The target was a phage protein.

Target sequence: MKIKPIASNMTELTVPNAVVLFSYETPVACESNGTYYRTEYKWSQTTTRHINKWLDGVVAEIKPQEFFNNLVGA

Starting nanobody, numbered sequentially along the chain: QVQLVESGGGLVQAGGSLRLSCAASGYTSSINIVGWFRQAPGKEREGVAAMLWRGGGTLYADSVKGRFTISRDKGKNTVYLQMDSLKPEDTATYYCAAVTLNPHGPNELHWGQGTQVTVSS

Modelled complex:
Amino acid sequence: MKIKPIASNMTELTVPNAVVLFSYETPVACESNGTYYRTEYKWSQTTTRHINKWLDGVVAEIKPQEFFNNLVGA
Amino acid sequence: QVQLVESGGGLVQAGGSLRLSCAASGYTSSINIVGWFRQAPGKEREGVAAMLWRGGGTLYADSVKGRFTISRDKGKNTVYLQMDSLKPEDTATYYCAAVTLNPHGPNELHWGQGTQVTVSS
């Protein structure tokens, strides 16, 4: 497990099977085996901007928020 | 700035327990994620436990799951690691880490100085 601050209010947490993006304290996107995933839940415009910045044009599959919560035991 | 100070390390026999503490001071209102990391000689530093500071969500490395418990006392700005059923392979320097939110630039990662845990067989 590794932890990396990457920008204002954005942190990456590396777990065995994924790199997880946190917007503030919320897991909202991840990369696993070359595939990117993003939450279907709309938290805020700021969180949407964090996700878009992190993806940097990569197309992500949409998953329910519970999917991301389960990656980090939330 | 946030300062982190670990304590509670020591020498313990295999099967024993220790409780580590990490006292946070300074600008603690911005603490976002806290965790415990360890590094044995010749190995990379690895995270063993992490906690979302406000919400309390926890995450553990597979090697410590069921044996280690992270907790916090928000009133004391202190993070704990309860280590049970200790094994010789848990021998390492243990570091407290905190990510702090920074509205004026990248979030910041802060480290303590470390506390030694030695588990003898």

None of these binders was made or assayed, and all structures and binding effects are predictions.

## Variant 1: L52->F

The mutation L52->F, in the binder's CDR2, was computed to be unfavorable. Leucine had rested against target F22. Two aromatic rings can pair well, but they need room and a suitable angle, which this site may not have offered. The variant could not be placed reliably on the target, so that explanation remained a guess.

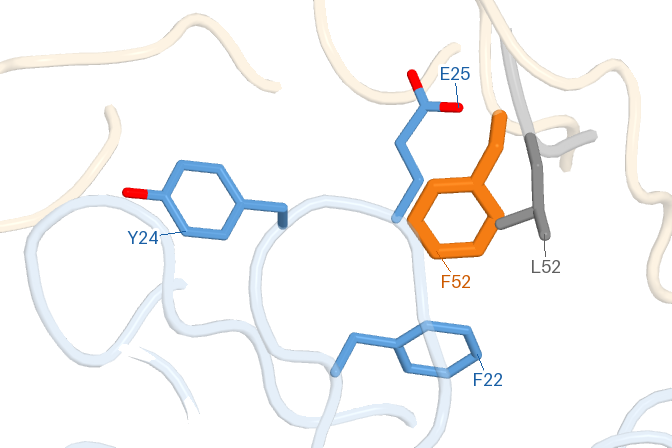
L52->F beside target F22, Y24 and E25, with the old side chain in gray, the new one in orange and target residues in blue. Here and below, any dashes link polar atoms that lie close in one sampled model; the discussion ignores those that don't recur across predictions.

## Variant 2: L52->A

Alanine at the same position was predicted to diminish binding sharply. No dependable structure emerged, but a lone methyl group probably could not reach target F22 as leucine had. The starting sequence remained the working design.

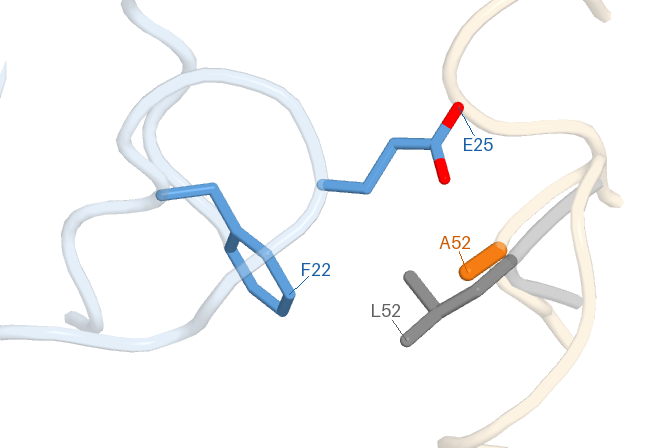
L52->A with target F22 and E25.

## Variant 3: G105->F

In CDR3, G105->F was computed to be neutral and was not kept. Glycine had grazed target A7 and S8, and phenylalanine grazed only S8, so the large ring apparently found little to cover. Elsewhere, binder N107 gained a hydrogen bond to the backbone of target M10, while binder I33 lost its contact with target T11.

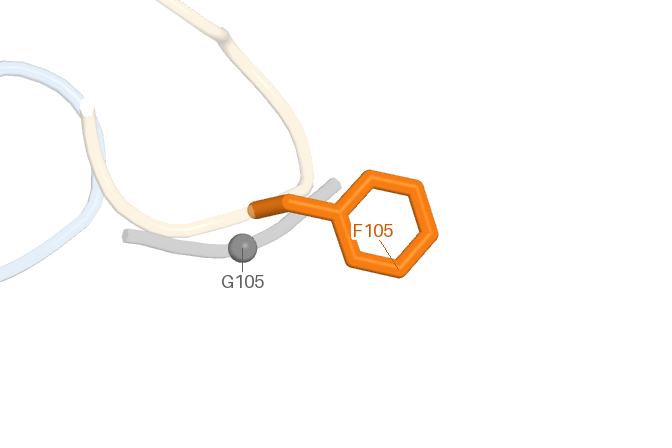
G105->F, with no target residue near enough to be drawn.

## Variant 4: E108->P

The CDR3 mutation E108->P underperformed in silico. Glutamate had made only a glancing contact with target P5, too little to explain the result, and the new complex was uncertain. Proline restricts the backbone and removes its amide hydrogen, so it may have disturbed the neighboring binder residues N107 and L109, both of which engaged the target.

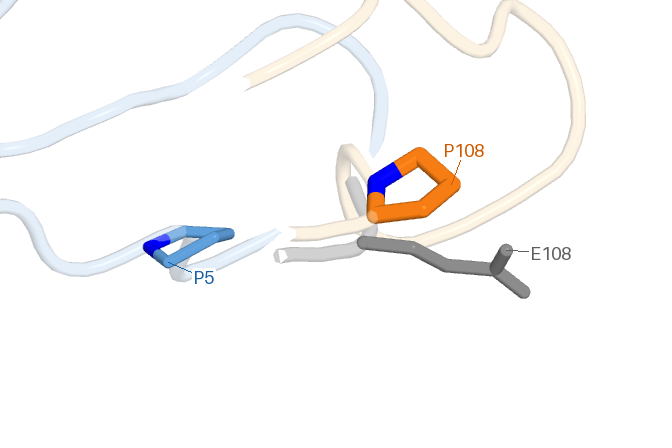
E108->P next to target P5.

## Variant 5: N32->K

N32->K, in CDR1, was computed to be strongly unfavorable. Asparagine had lightly touched target T11, Y24 and E25. Although a lysine might in principle pair with that glutamate, no reliable binding arrangement was found. The long, charged side chain may have been too much for the space.

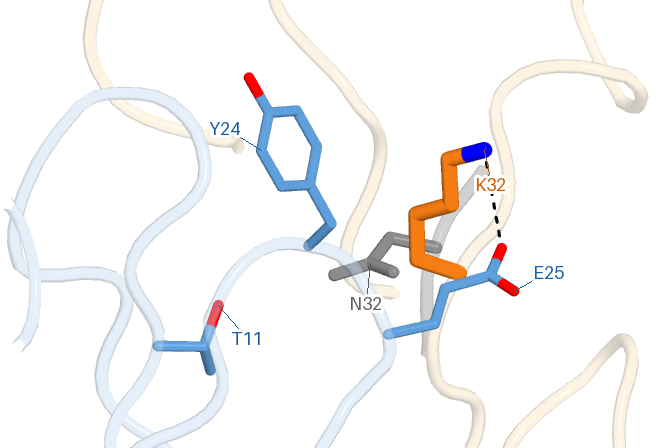
N32->K with target T11, Y24 and E25.

## Variant 6: L101->F

The mutation L101->F in CDR3 was predicted to diminish binding. Leucine had lain against target N9 and Y24. The contacts of phenylalanine could not be assigned with confidence, though its broad, rigid ring plausibly fitted that surface less well.

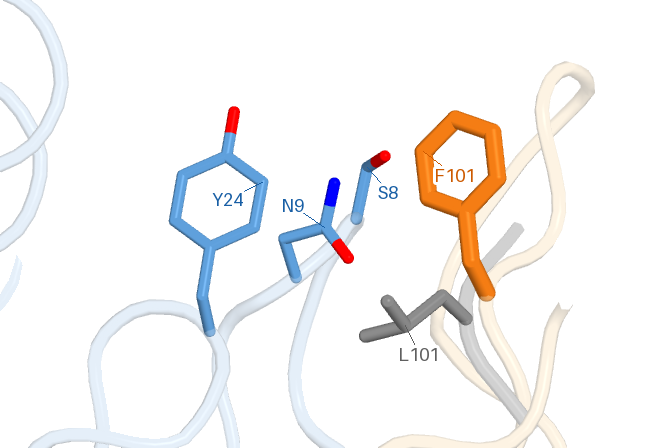
L101->F near target S8, N9 and Y24.

## Variant 7: G105->A

G105->A outperformed the starting sequence in silico and became the working design. Like glycine, alanine only brushed target A7 and S8, and binder I33 lost its contact with target T11, so the contacts did not explain the gain. Alanine may have steadied CDR3 by limiting backbone freedom. If so, the bulk of phenylalanine had offset that benefit in variant 3.

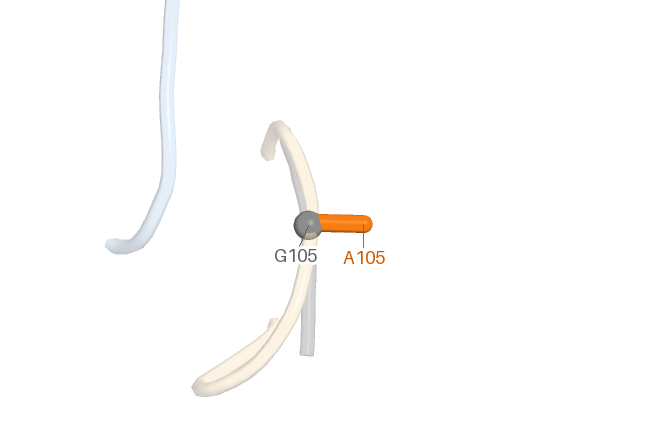
G105->A, with no target residue within drawing range.

## Variant 8: L101->V

With A105 in place, L101->V was predicted to diminish binding greatly. In the working design, leucine packed against target Y24, whereas the shorter valine lost that contact and merely skimmed target N9. A backbone hydrogen bond from binder W53 to target E25 also disappeared. Position 101 seemed to need enough length to reach the tyrosine ring.

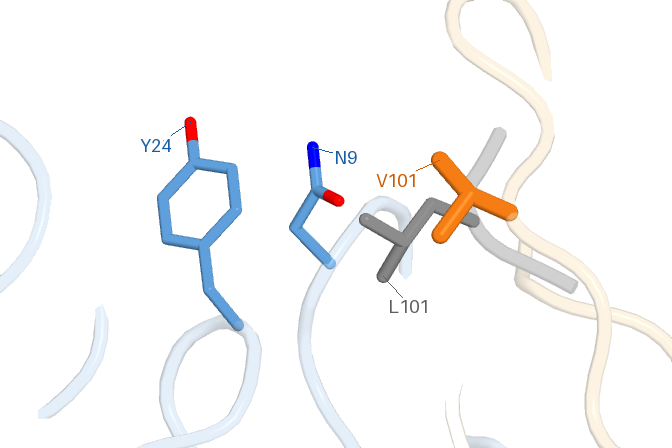
L101->V with target N9 and Y24.

## Variant 9: L109->V

Near the end of CDR3, L109->V was computed to be unfavorable. Leucine had spanned target I3 and P5, but valine reached only P5. Binder W53, R54 and G55 also lost their backbone hydrogen bonds to target E25, while binder N32 settled against that glutamate. Either the smaller hydrophobic contact or the CDR2 changes could have contributed.

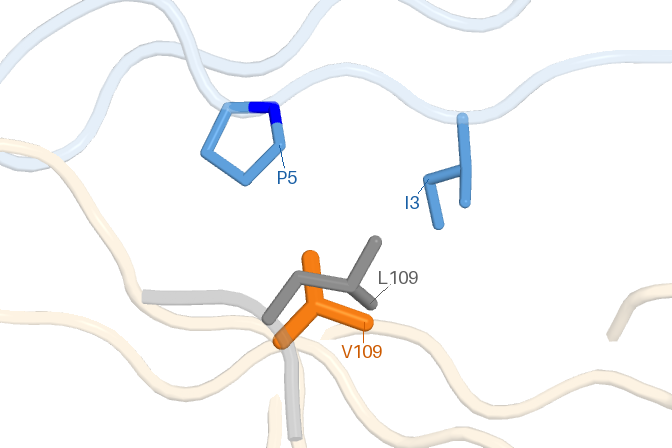
L109->V beside target I3 and P5.

## Variant 10: L109->I

L109->I likewise underperformed the working design in silico. Isoleucine kept the contact with target P5 and lost that with I3, this time without changes elsewhere. Because leucine and isoleucine are isomers, the comparison pointed to shape. Isoleucine and valine both branch next to the backbone, and leucine's more distant branch seemed to suit this surface better.

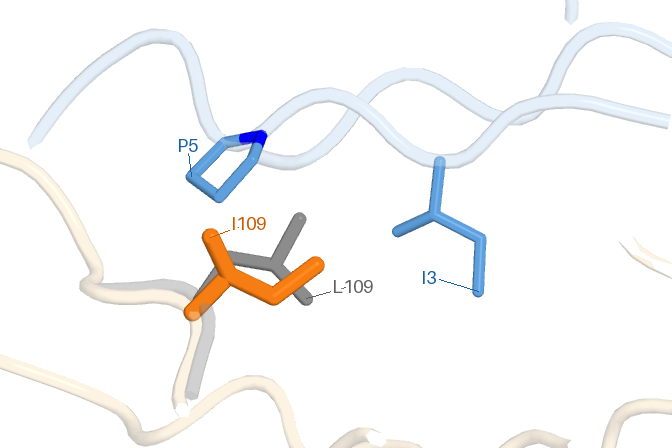
L109->I beside target I3 and P5.

## Variant 11: L52->N

The polar substitution L52->N was predicted to diminish binding. Asparagine exchanged leucine's packing against target F22 for a hydrogen bond to the backbone of target E25. That glutamate also gained a salt bridge with binder R54 and a contact with binder N32, but lost its backbone hydrogen bonds with binder W53, R54 and G55. The new interactions apparently did not repay the losses. Together with variants 1 and 2, this suggested that position 52 preferred a medium-sized aliphatic side chain.

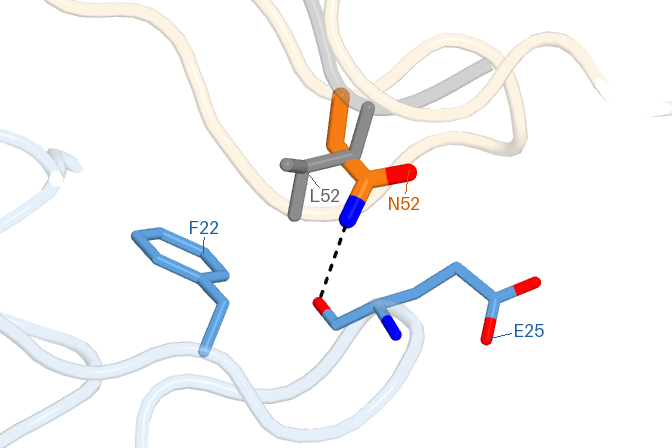
L52->N with target F22 and E25.

## Variant 12: I33->Q

In CDR1, I33->Q was computed to be highly unfavorable. Isoleucine had contacted target I3 and F22, two nonpolar side chains. The variant gave no trustworthy complex, but an amide placed on such a patch would probably shed water without finding hydrogen bonds to replace it.

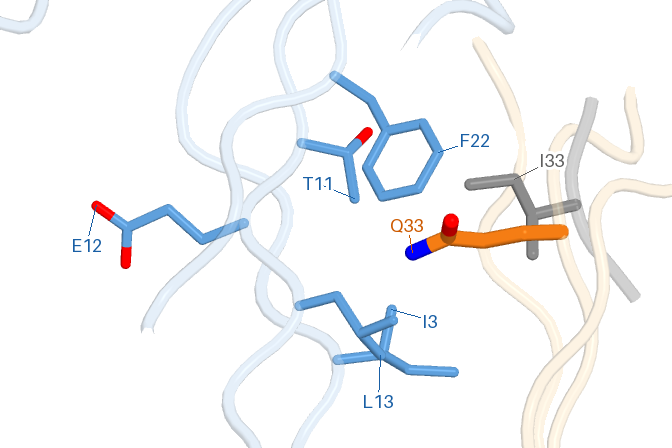
I33->Q among target I3, T11, E12, L13 and F22.

## Variant 13: G55->L

The CDR2 mutation G55->L was predicted to boost binding, and it joined A105 in the working design. Glycine had offered a backbone hydrogen bond to target E25, and leucine instead packed against target P27. Binder R54 formed a salt bridge with target E25, binder N32 leaned on the same glutamate, and binder L52 reached target V72. In exchange, binder W53 and R54 lost their backbone hydrogen bonds to E25, and binder I33 parted from target I3.

A similar rearrangement around E25 had accompanied the unfavorable variant 11, so the salt bridge was unlikely to be the whole explanation. Adding nonpolar contact while retaining L52 may have made the difference.

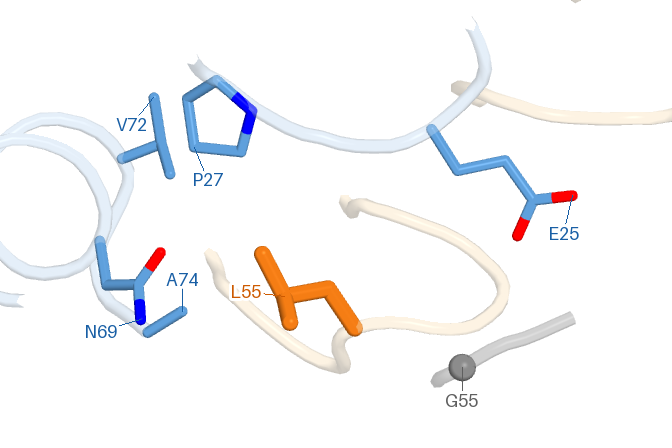
G55->L with target E25, P27, N69, V72 and A74.

## Variant 14: A105->V

A105->V left predicted binding about the same, and alanine was retained. Alanine had been in marginal contact with target A7 and S8, and valine with S8 alone. As with phenylalanine, extra bulk seemed to find no useful partner here.

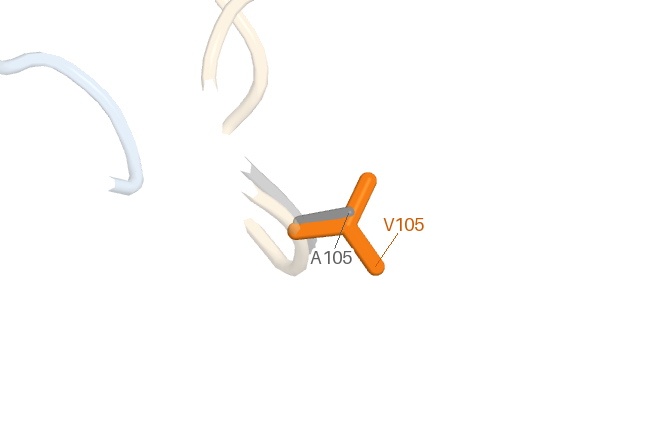
A105->V, with no target residue close enough to appear.

## Variant 15: L101->F

Repeated on the design carrying L55 and A105, L101->F underperformed by a wide margin in silico. Leucine had packed against target Y24 and E25, and phenylalanine touched both as well as N9. However, binder N102 and P103 lost backbone hydrogen bonds to target N9 and S8, respectively, and binder L55 left target P27. The ring may have made room for itself by displacing CDR3, illustrating how a side chain can gain contacts at its neighbors' expense.

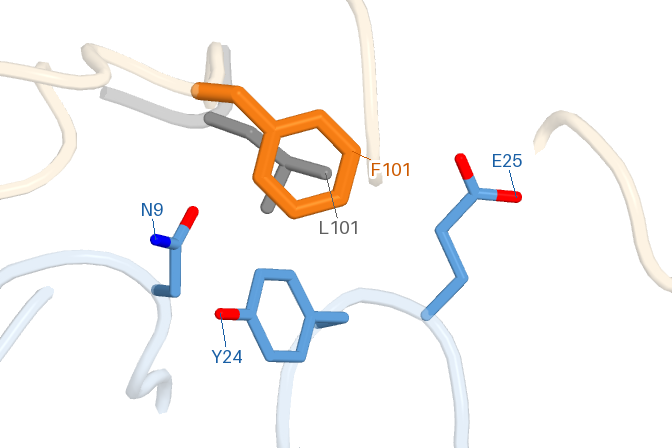
L101->F with target N9, Y24 and E25.

## Variant 16: N32->A

N32->A was computed to be favorable and was carried forward. Asparagine had packed against target E25 and hydrogen-bonded to the backbone of target Y24, and alanine kept only the packing. Contacts between binder L55 and target P27, and between binder L101 and target E25, were lost too, so the contacts offered no direct reason for the improvement. Considered alongside the lysine result, it suggested a tight site where a small side chain avoided crowding or the cost of burying a polar group.

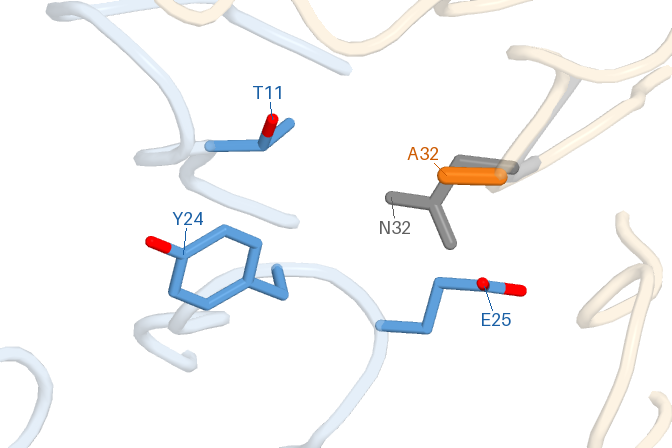
N32->A near target T11, Y24 and E25.

## Variant 17: N107->P

In CDR3, N107->P was predicted to diminish binding severely. Asparagine had paired its backbone with that of target A7, hydrogen-bonded to target T11 and the backbones of N9 and M10, and packed against N9. Proline touched target P5, S8, N9 and M10 but made none of those hydrogen bonds, having neither a backbone amide hydrogen nor a polar side chain.

Binder N102 also lost its backbone pairing with target N9, and binder I33 and V99 lost contact with target F22 and T11, respectively. N107 therefore appeared to anchor the loop in a way that packing could not replace.

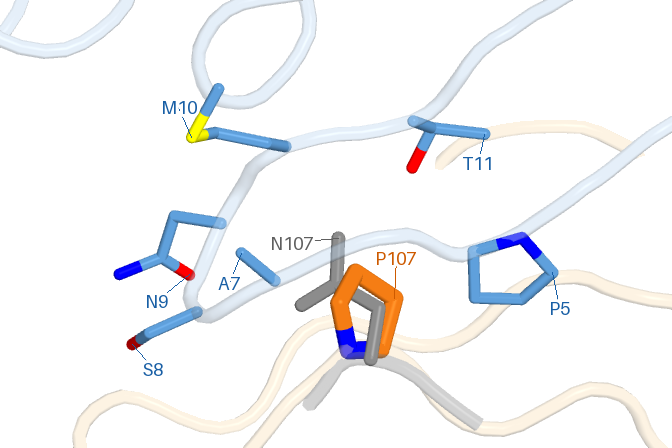
N107->P among target P5, A7, S8, N9, M10 and T11.

## Variant 18: H104->N

H104->N performed on a par with the working design in silico and was not adopted. Both side chains only skirted target S8, consistent with a peripheral role for this CDR3 position.

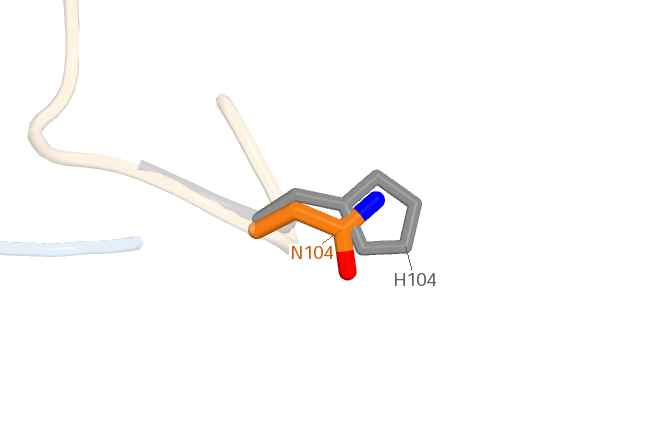
H104->N, with no target residue near enough to be shown.

## The final design and the target's preferences

The best design combined N32->A, G55->L and G105->A. It far outperformed the starting nanobody in silico, and its interface was predicted with confidence.

Final sequence: QVQLVESGGGLVQAGGSLRLSCAASGYTSSIAIVGWFRQAPGKEREGVAAMLWRLGGTLYADSVKGRFTISRDKGKNTVYLQMDSLKPEDTATYYCAAVTLNPHAPNELHWGQGTQVTVSS

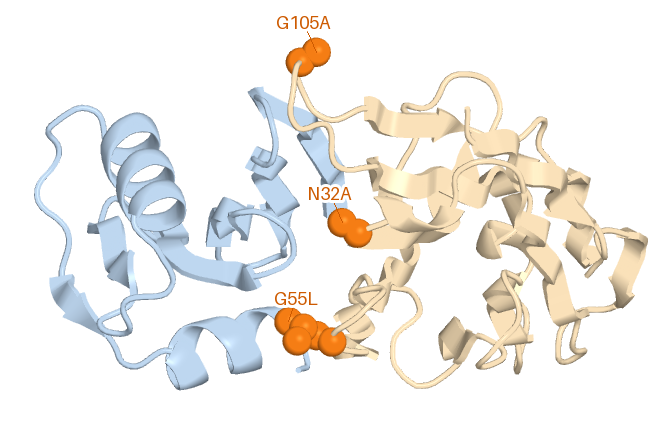
The final complex, with the target in pale blue, the binder in pale orange and the side chains from N32->A, G55->L and G105->A as orange spheres.

The predictions favored a binder that met the target stretch from A7 to T11 with hydrogen bonds. Asparagine at binder position 107 was central, supported by the backbones of N102 and P103. Elsewhere they favored aliphatic side chains of particular shapes: binder I33 and L52 against target F22, L101 against target Y24, and L109 against target P5. Binder F37, A50, L59, V99 and P106 supplied further packing, G47 paired with the backbone of target M1, and R54 formed a salt bridge with target E25, although none of these positions was varied.

The predicted gains came from a small alanine at binder position 32 beside target E25, an alanine at 105 in CDR3, and a leucine at 55, which in the final model lay against target A74 rather than P27. Further bulk at 105 and asparagine at 104 made little difference.

The predictions argued against polar replacements at binder positions 33 and 52, lysine at 32, and proline at 107 or 108. They also disfavored shorter or aromatic side chains at 52 and 101, and valine or isoleucine at 109. At those three positions, hydrophobicity alone was not enough, and leucine fared better than every alternative tried.